# A three-helix binder on a DUF6624 domain: reading an interface one change at a time

## The starting complex

The target is a DUF6624 domain-containing protein from Flavobacteriales; the sequence used may be one domain of it.

Target sequence: MSKRDSVGNNNQERIKKLYDRYGYLGFDKVGSNETDFWISIQHADNDVEFQKKMMKALKKEIRRNNAPKLHYAMLEDRIAINTDQKQRFGSQVAYNKLGQAVPKNGLTDSAHVEQLRKEYDMPSFKKYYNDMTIMHYEMNKESLNKKGIHEPQLYK

The binder is a minibinder of 74 residues, built from three helices joined by loops.

Starting binder sequence: MEKDFTKEELKEILKDIKKELLRAIPKAFEESPGDKEMKKRFIKYLEEVQKPNSDDKPDTKLIPLIEALFSKFK

Structure prediction before any mutation:
């Protein structure tokens, strides 16, 4: 077990205990530190059933404006990736041979993804994927240049 | 006698959880092979993530970078 996996498992156990005692730690309980609670749930890939349980709890919290809609969208997509399904919101990114950002596993409804992202307070699909393509190019420039790719391959 | 955590105590627990997670990622990243410039840029982005959010709005720029890096080091 890697050092990252060991720390992640310990944090996961702490988060589960906090949930059992206090419920979902949304804005009313912890303000903006809701993000710190959510991030351990988002990355609990070894326990998809826990992620699903938290998704149901988080859905109730966004209905009461007690957590960010963005966090729900990202968790739903994470569960979809973890269960080998297409994403609804396109929050989970992979990179193709050209170093271009693409939605991992694809989208369930590409025609409506921009509207759905706006509803959930997400950056537009085009802007986000171009930003991620640029970052990926800058971080991997030497390798991509060796493959003949000398600029980010942006969506128009 | 055991008592419930206050809101401030819960916030401190959550900050500690985040800090431990972010500390572990740079160590694993430094131990992996890879481009030195890419590692410097990644560490810079992790430093930005450790800063408190202004207002109560989520940080839409830094969360995706954290997501990509968590996927890379799982």
């Amino acid at each position: 077990m890697s050092k990252r996996d060991s720390v992640g498992n310990n944090n996961q156990e702490r988060i589960k205990k906090l949930y059992d005692r206090y419920g979902y730690l949304g804005f009313d309980k912890v303000g903006s530190n809701e993000t710190d609670f959510w991030i351990s749930i988002q990355h609990a890939d070894n326990d998809v059933e826990f992620q699903k349980k938290m998704m149901k709890a988080l859905k109730k919290e966004i209905r009461r404006n007690n957590a960010p809609k963005l966090h729900y969208a990202m968790l739903e997509d994470r569960i979809a990736i973890n269960t080998d399904q297409k994403q609804r919101f396109g929050s989970q990114v992979a990179y193709n041979k050209l170093g271009q950002a693409v939605p991992k596993n694809g989208l369930t409804d590409s025609a409506h993804v921009e509207q759905l992202r706006k509803e959930y307070d997400m950056p537009s699909f085009k802007k986000y994927y171009n930003d991620m393509t640029i970052m990926h190019y800058e971080m991997n420039k030497e390798s991509l240049n060796k493959k003949g790719i000398h600029e980010p391959q942006l969506y128009k | 006698m055991e008592k419930d955590f206050t809101k401030e105590e819960l916030k401190e627990i959550l900050k500690d959880i985040k800090k431990e997670l972010l500390r572990a990622i740079p160590k694993a990243f430094e131990e992996s092979p890879g481009d030195k410039e890419m590692k410097k840029r990644f560490i810079k982005y992790l430093e930005e993530v450790q800063k408190p959010n202004s207002d109560d709005k989520p940080d839409t720029k830094l969360i995706p970078l954290i997501e990509a890096l968590f996927s890379k080091f799982k």

Every structure here was computed, and the effect of each sequence change was inferred from how favorably a structure prediction model judged the interface, not from an experiment. Whether any of these designs binds in reality is unknown.

In the starting model, the binder's helix 1 ran along a largely helical face of the target. Its L10, L14 and L21 lay against target residues that included Y22, V30, F37 and I39, while charged binder residues paired with opposite charges at the rim: D4 with R21, D16 with R14, K18 with D36 and E31 with K3. Helix 3 formed the second contact surface. There, I63 sat against the target's W38 and M74, I66 met I39, and E67 reached Q42, H43 and R78. Helix 2 touched the target more sparingly, with M38 and F42 both against M139.

Each mutant below was compared with the reference, meaning the best design up to that point. The starting design was the first reference.

## Helix 1, the N-terminal loop and the outer side of helix 3

The first mutant carried two changes, E2D in the N-terminal loop and L65F in helix 3. The predicted effect on the binder's hold on the target was neither tighter nor looser, so the reference stayed as it was. In the reference, E2 formed a salt bridge with the target's R21, and L65 rested on M135. The model did not place either new side chain with confidence, so the contacts cannot say how D2 and F65 were accommodated. Both swaps were conservative: one kept the negative charge, the other kept an oily side chain.

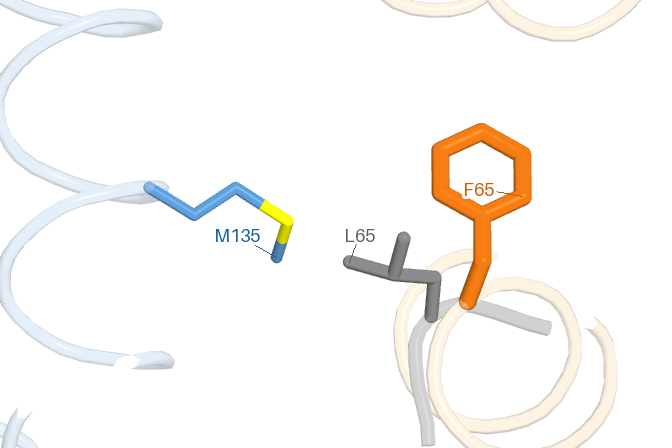
Close-up of L65F beside the target's M135, with the old side chain in gray, the new one in orange and the target's residue in blue. The close-ups each come from a single predicted structure, whose polar contacts are dashed; the text counts only contacts that most of the models share.

The next mutant paired K11F with L21A, both in helix 1. It was predicted to bind the target less tightly than the reference, which was kept. K11 had lain along the target's V30 and N33, and L21 against I39. Neither replacement was placed confidently, so the contacts leave the result unexplained. Alanine is much smaller than leucine and could have left I39 poorly covered, but the pair was tested together and the blame cannot be divided.

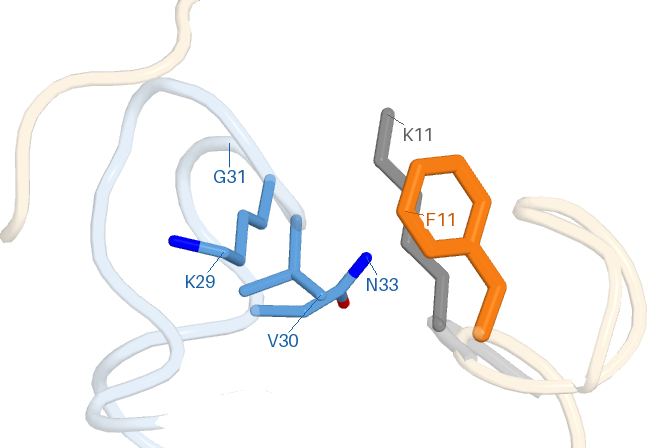
Close-up of K11F, with the target's K29, V30, G31 and N33 drawn.

L62Q exchanged an oily residue for a polar one in helix 3. The binder with L62Q was predicted to match the reference, and was not carried forward. Neither L62 nor Q62 made a steady contact with the target, which probably explains why the swap mattered so little. Small shifts appeared elsewhere: P58 gained a contact with the target's F27, while M38 lost M139 and T60 lost P123.

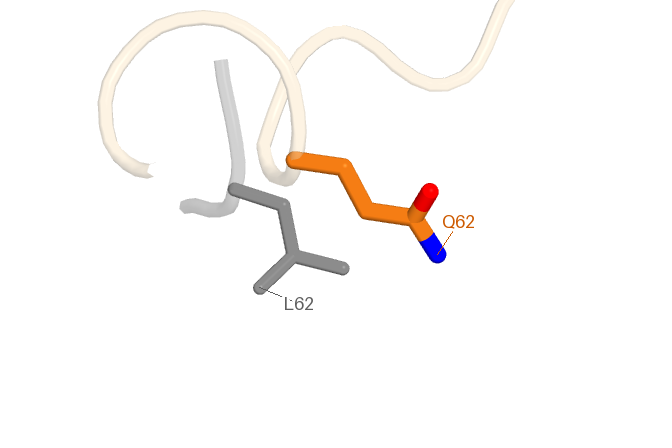
Close-up of L62Q, where no target residue is near enough to be drawn.

In helix 1, K15R replaced one positively charged residue with another. The computed effect on the binder's hold was neither tighter nor looser, and the reference again stood. K15 had rested on the target's N33; R15 only grazed N33 and D36. With the charge preserved at a lightly used spot, a neutral outcome seems reasonable.

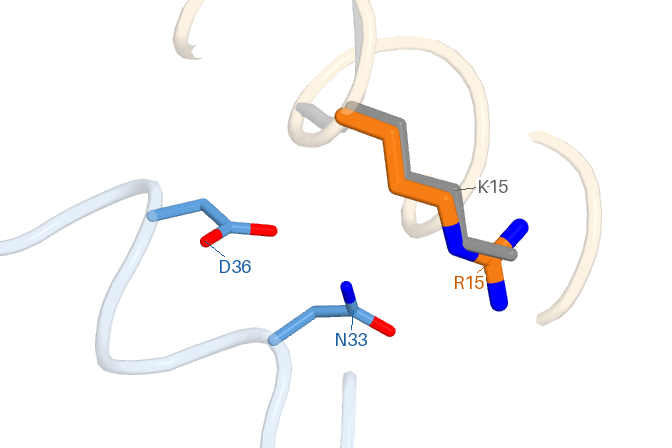
Close-up of K15R, with the target's N33 and D36 drawn.

## Helix 3 above M135 and M139, and the start of helix 2

A68W placed a large aromatic residue in helix 3 where a small one had been. The A68W mutant was predicted to bind the target much more tightly than the reference, and it became the new reference. A68 had made only slight contact with the target's M132. W68 lay against Y95, M135, H136 and M139, and also hydrogen-bonded to H136. The likely reason is that the broad ring covered oily and aromatic surface that alanine was too small to reach. In the same model, R41 in helix 2 formed a salt bridge with the target's E142, although E37 now sat near that same negative charge.

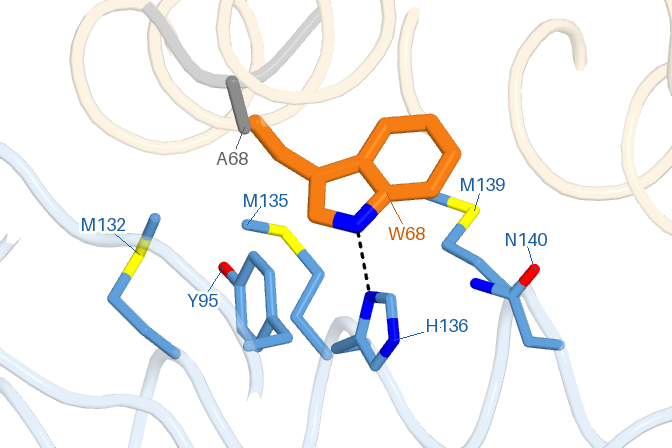
Close-up of A68W among the target's Y95, M132, M135, H136, M139 and N140.

Two changes came next, A24G in helix 1 and E67A in helix 3. The binder with A24G and E67A was predicted to underperform the reference by a wide margin, so neither was kept. In the reference, A24 touched the target's V7, and E67 hydrogen-bonded to H43 and Q92 while lying against M74. G24 had no steady contact, and A67 made only faint ones with M74 and Y128. Alanine's side chain cannot form hydrogen bonds, so the loss at 67 probably hurt, but this mutant does not separate it from the loss at 24. The salt bridge between R41 and E142 disappeared as well.

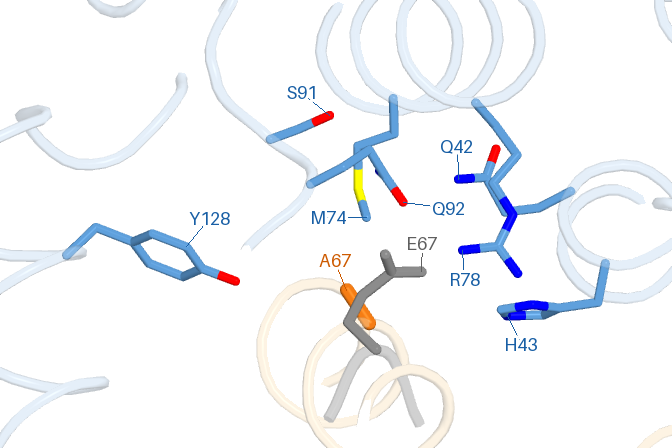
Close-up of E67A, with the target's Q42, H43, M74, R78, S91, Q92 and Y128 drawn.

E37Q, in helix 2, removed a negative charge while keeping a side chain of similar size. The predicted effect was a tighter hold on the target, and Q37 was carried forward. E37 had sat close to the target's E142, two like charges side by side. Q37 rested against E142 without that charge, so relief of repulsion is the probable reason. The one contact lost was Y45 against M135.

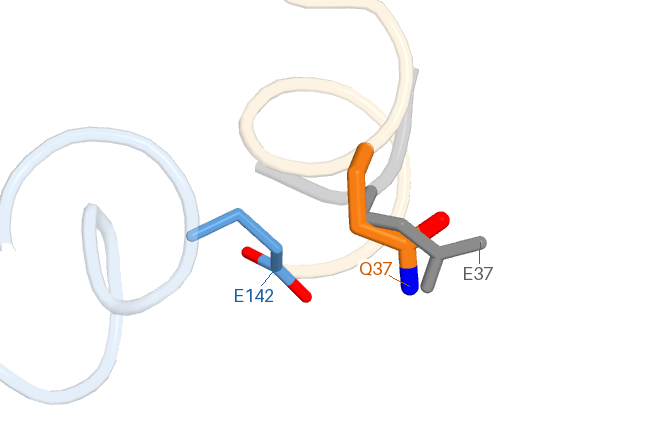
Close-up of E37Q beside the target's E142.

I63E put a negative charge on the target-facing side of helix 3. The I63E mutant was predicted to bind the target far less tightly than the reference, which was retained. I63 had been lodged against the target's W38 and M74, both large and largely nonpolar. The model gave no trustworthy position for E63. A charged group is a poor match for such surroundings, which is the likeliest explanation.

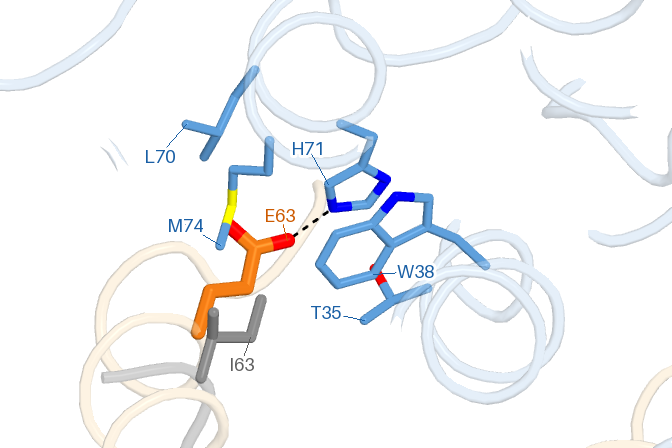
Close-up of I63E, with the target's T35, W38, L70, H71 and M74 drawn.

## Helix 1 near V7, and the N-terminal loop at R21

L21V shortened an oily side chain in helix 1. The binder with L21V was predicted to underperform the reference, and L21 remained. In the reference, L21 lay against the target's V7; V21 met N11 instead. A24 picked up V7, but I66 lost I39 and the backbone of I17 lost its hydrogen bond to N11. Valine's smaller size probably left this oily patch less well filled.

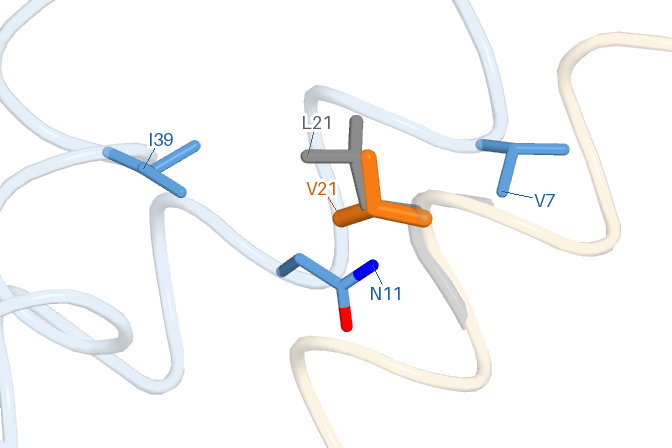
Close-up of L21V, with the target's V7, N11 and I39 drawn.

E2T returned to the N-terminal loop. The predicted effect was neither tighter nor looser, and the reference was unchanged. By this stage E2 made only a marginal contact with the target's R21, while T2 formed a hydrogen bond to it. The new bond may simply have offset the loss of a negative charge near a positive one.

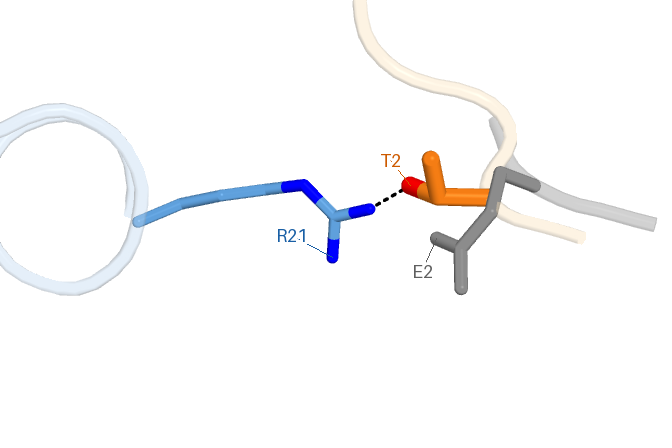
Close-up of E2T beside the target's R21.

## The end of helix 3, around R4 and H43

F70I replaced an aromatic ring near the end of helix 3 with a branched oily side chain. The F70I mutant was predicted to bind the target less tightly than the reference, so F70 stayed. F70 had touched the target's R4 and H43; I70 kept only H43. Other contacts went too, including R41 against M139 and the hydrogen bond from E67 to Q92. Losing the flat ring is a plausible cause.

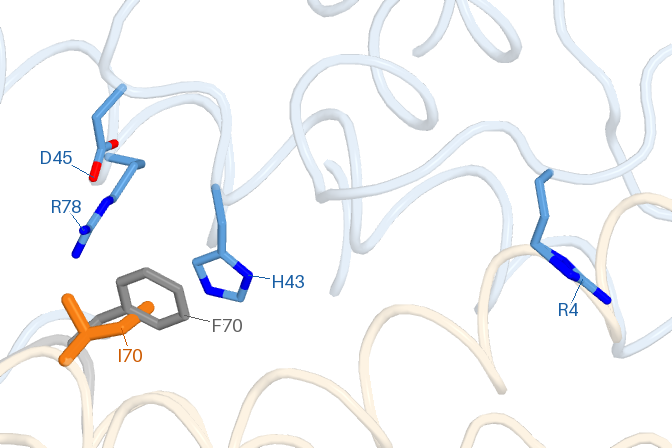
Close-up of F70I, with the target's R4, H43, D45 and R78 drawn.

F70Y kept the ring and added a hydroxyl group. The binder with F70Y was predicted to match the reference, and was not adopted. Y70 also touched H43 and no longer R4, so losing R4 alone cannot account for the result with isoleucine. What tyrosine shares with phenylalanine is the aromatic ring, which may be what this position needs. The salt bridge between K18 and the target's D36 was also missing here, without a predicted penalty overall.

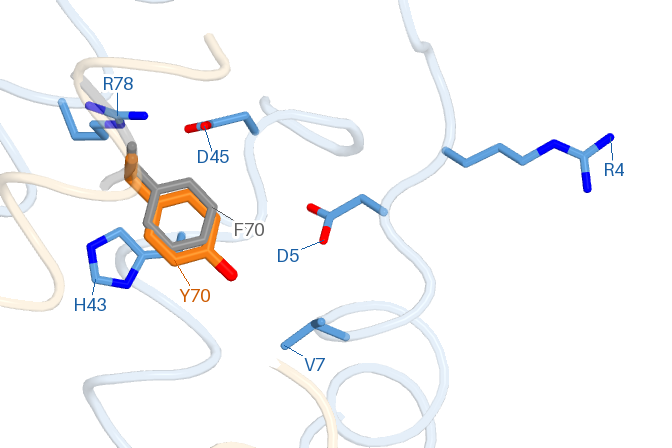
Close-up of F70Y, with the target's R4, D5, V7, H43, D45 and R78 drawn.

I66L and F70R were then made together in helix 3. The predicted effect was a much looser hold on the target, and both were dropped. I66 had rested against the target's I39 and H43, and F70 against R4 and H43. Neither new side chain was placed with confidence. Arginine would bring a positive charge toward R4 and R78, a probable source of repulsion, though the share owed to I66L is unknown.

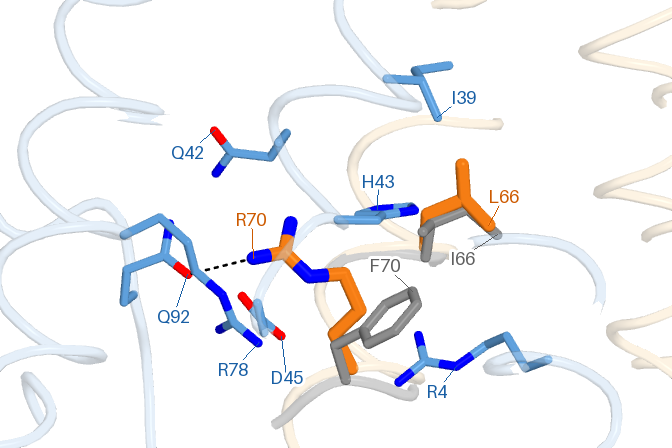
Close-up of I66L and F70R, with the target's R4, I39, Q42, H43, D45, R78 and Q92 drawn.

## The middle of helix 3, facing M132 and M135

K15R reappeared in helix 1, this time with P64M in helix 3. The mutant carrying both was predicted to bind the target more tightly than the reference, and both were carried forward. P64 had only brushed M132 and M135, whereas M64 settled against D131, M132 and M135. R15 again made slight contact with N33 and D36. Methionine's longer oily side chain probably helped, and K15R alone had looked neutral in the starting design, but P64M was never tested by itself.

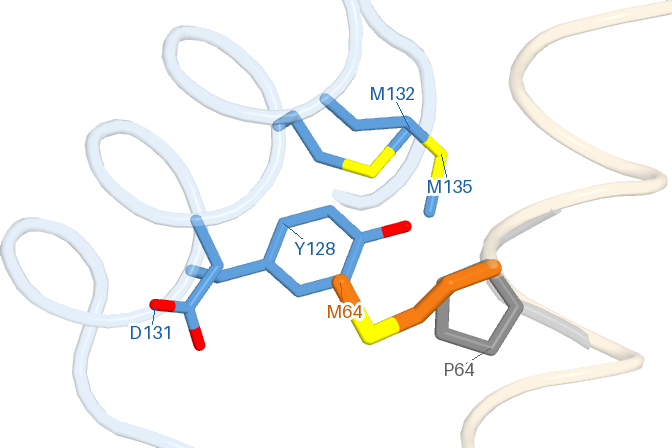
Close-up of P64M, with the target's Y128, D131, M132 and M135 drawn.

Next came I66F and E67D, neighbors in helix 3. The binder with both was predicted to underperform the reference, which stayed in place. F66 kept I39 but lost H43. D67 kept its hydrogen bond to H43 but lost the one to Q92 and the contact with M74. W68 also lost H136. Aspartate is shorter than glutamate, which may explain its reduced reach, but the two changes cannot be judged separately.

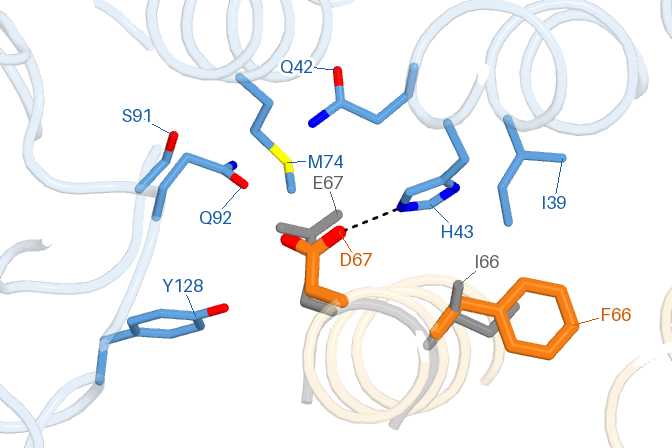
Close-up of I66F and E67D, with the target's I39, Q42, H43, M74, S91, Q92 and Y128 drawn.

## Position 14, the last turn of helix 3, and helix 2 at M139

L14V in helix 1 was combined with K72N in helix 3. The predicted effect was a tighter hold on the target, and both entered the reference. V14 kept V30, N33, D36 and F37 but gave up L25. K72 had barely reached N140; N72 lay against Y95 and hydrogen-bonded to H136. Those new contacts make N72 the likelier contributor, though no mutant tested either change alone. R15 also gained a hydrogen bond to N33.

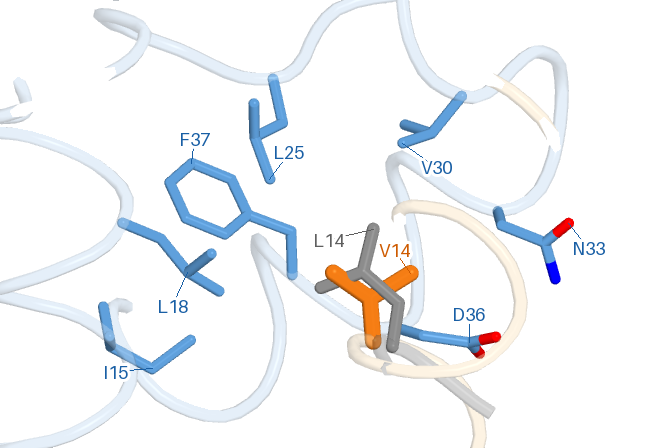
Close-up of L14V, with the target's I15, L18, L25, V30, N33, D36 and F37 drawn.

F70T and S71A followed, side by side in helix 3. The mutant was predicted to bind the target less tightly than the reference, and neither was kept. F70 had touched R4, V7, G8 and H43, with its backbone hydrogen-bonded to R4; T70 made only faint contact with H43 and R78. The S71 side chain had hydrogen-bonded to the backbone of V93, a bond A71 could not make, although it did rest on V93 and Y95. Threonine's lack of a ring fits the pattern at 70, but the effect of S71A remains open.

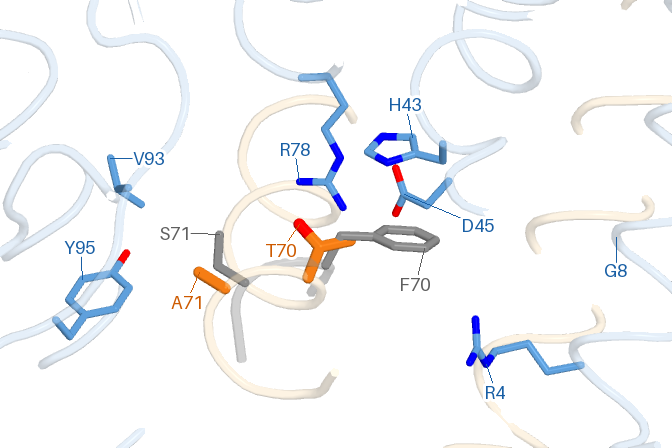
Close-up of F70T and S71A, with the target's R4, G8, H43, D45, R78, V93 and Y95 drawn.

M38A trimmed a long oily side chain in helix 2. The binder with M38A was predicted to underperform the reference, so M38 stayed. M38 had lain against the target's M139; A38 scarcely met M139 and N140. Less oily surface against M139 is the probable reason. Hydrogen bonds from R15 to N33 and from E67 to Q42 were lost too.

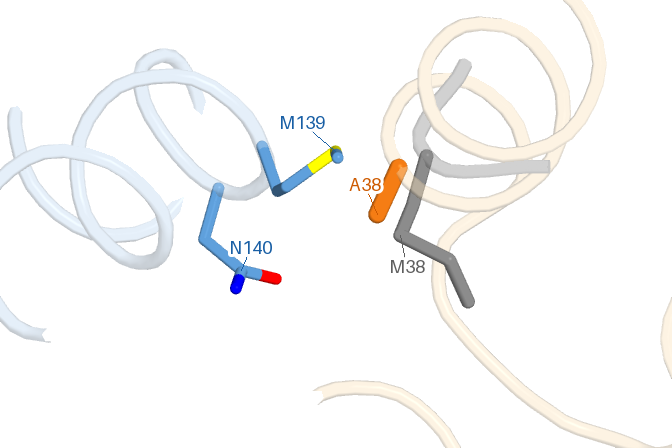
Close-up of M38A, with the target's M139 and N140 drawn.

## The finished binder

The best design was the one carrying K15R, P64M, L14V and K72N on top of A68W and E37Q. It was predicted to bind far more tightly than the starting design, with a confidently modelled interface.

Final binder sequence: MEKDFTKEELKEIVRDIKKELLRAIPKAFEESPGDKQMKKRFIKYLEEVQKPNSDDKPDTKLIMLIEWLFSNFK

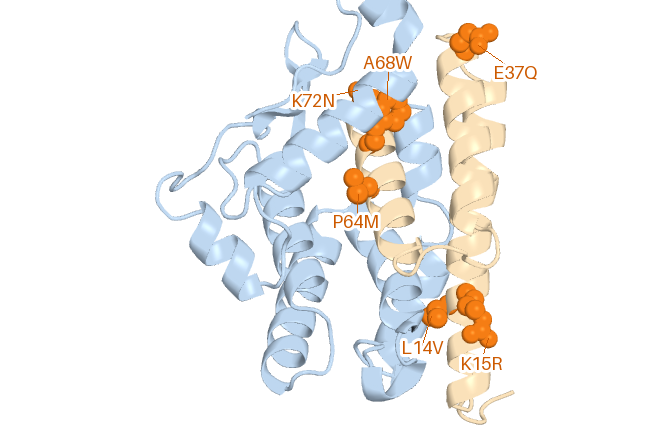
The whole final complex, with the target in pale blue, the binder in pale orange and the side chains that differ from the start as orange spheres.

## What this target wants from a binder

The predictions favor a binder whose helix 3 carries much of the interface. Position 68 stood out: a tryptophan there covered Y95, M135, H136 and M139, and hydrogen-bonded to H136. Position 63 favored an oily residue against W38 and M74, and a negative charge there was strongly disfavored. Position 70 favored an aromatic ring: phenylalanine and tyrosine looked equivalent, isoleucine looked worse, and the mutants with threonine or arginine also fell behind, though each carried a second change.

At position 67, glutamate is the safer choice, since it reached H43 and Q92; both alternatives looked worse, but always alongside another change. Methionine at 64 and asparagine at 72 appeared in improved designs and gained contacts, yet neither was isolated.

On helix 1, the predictions favor keeping leucine at 21, where valine lost ground. On helix 2, they favor methionine at 38 against M139, and a side chain without negative charge at 37, near E142. Positions 2, 15 and 62 tolerated the single swaps tried, so they offer room for other needs.

What to avoid follows from the same evidence: charge set against oily surface, like charges brought together, and large contact residues cut down to small ones. These remain lessons about a model's predictions, and only an experiment could show whether they hold.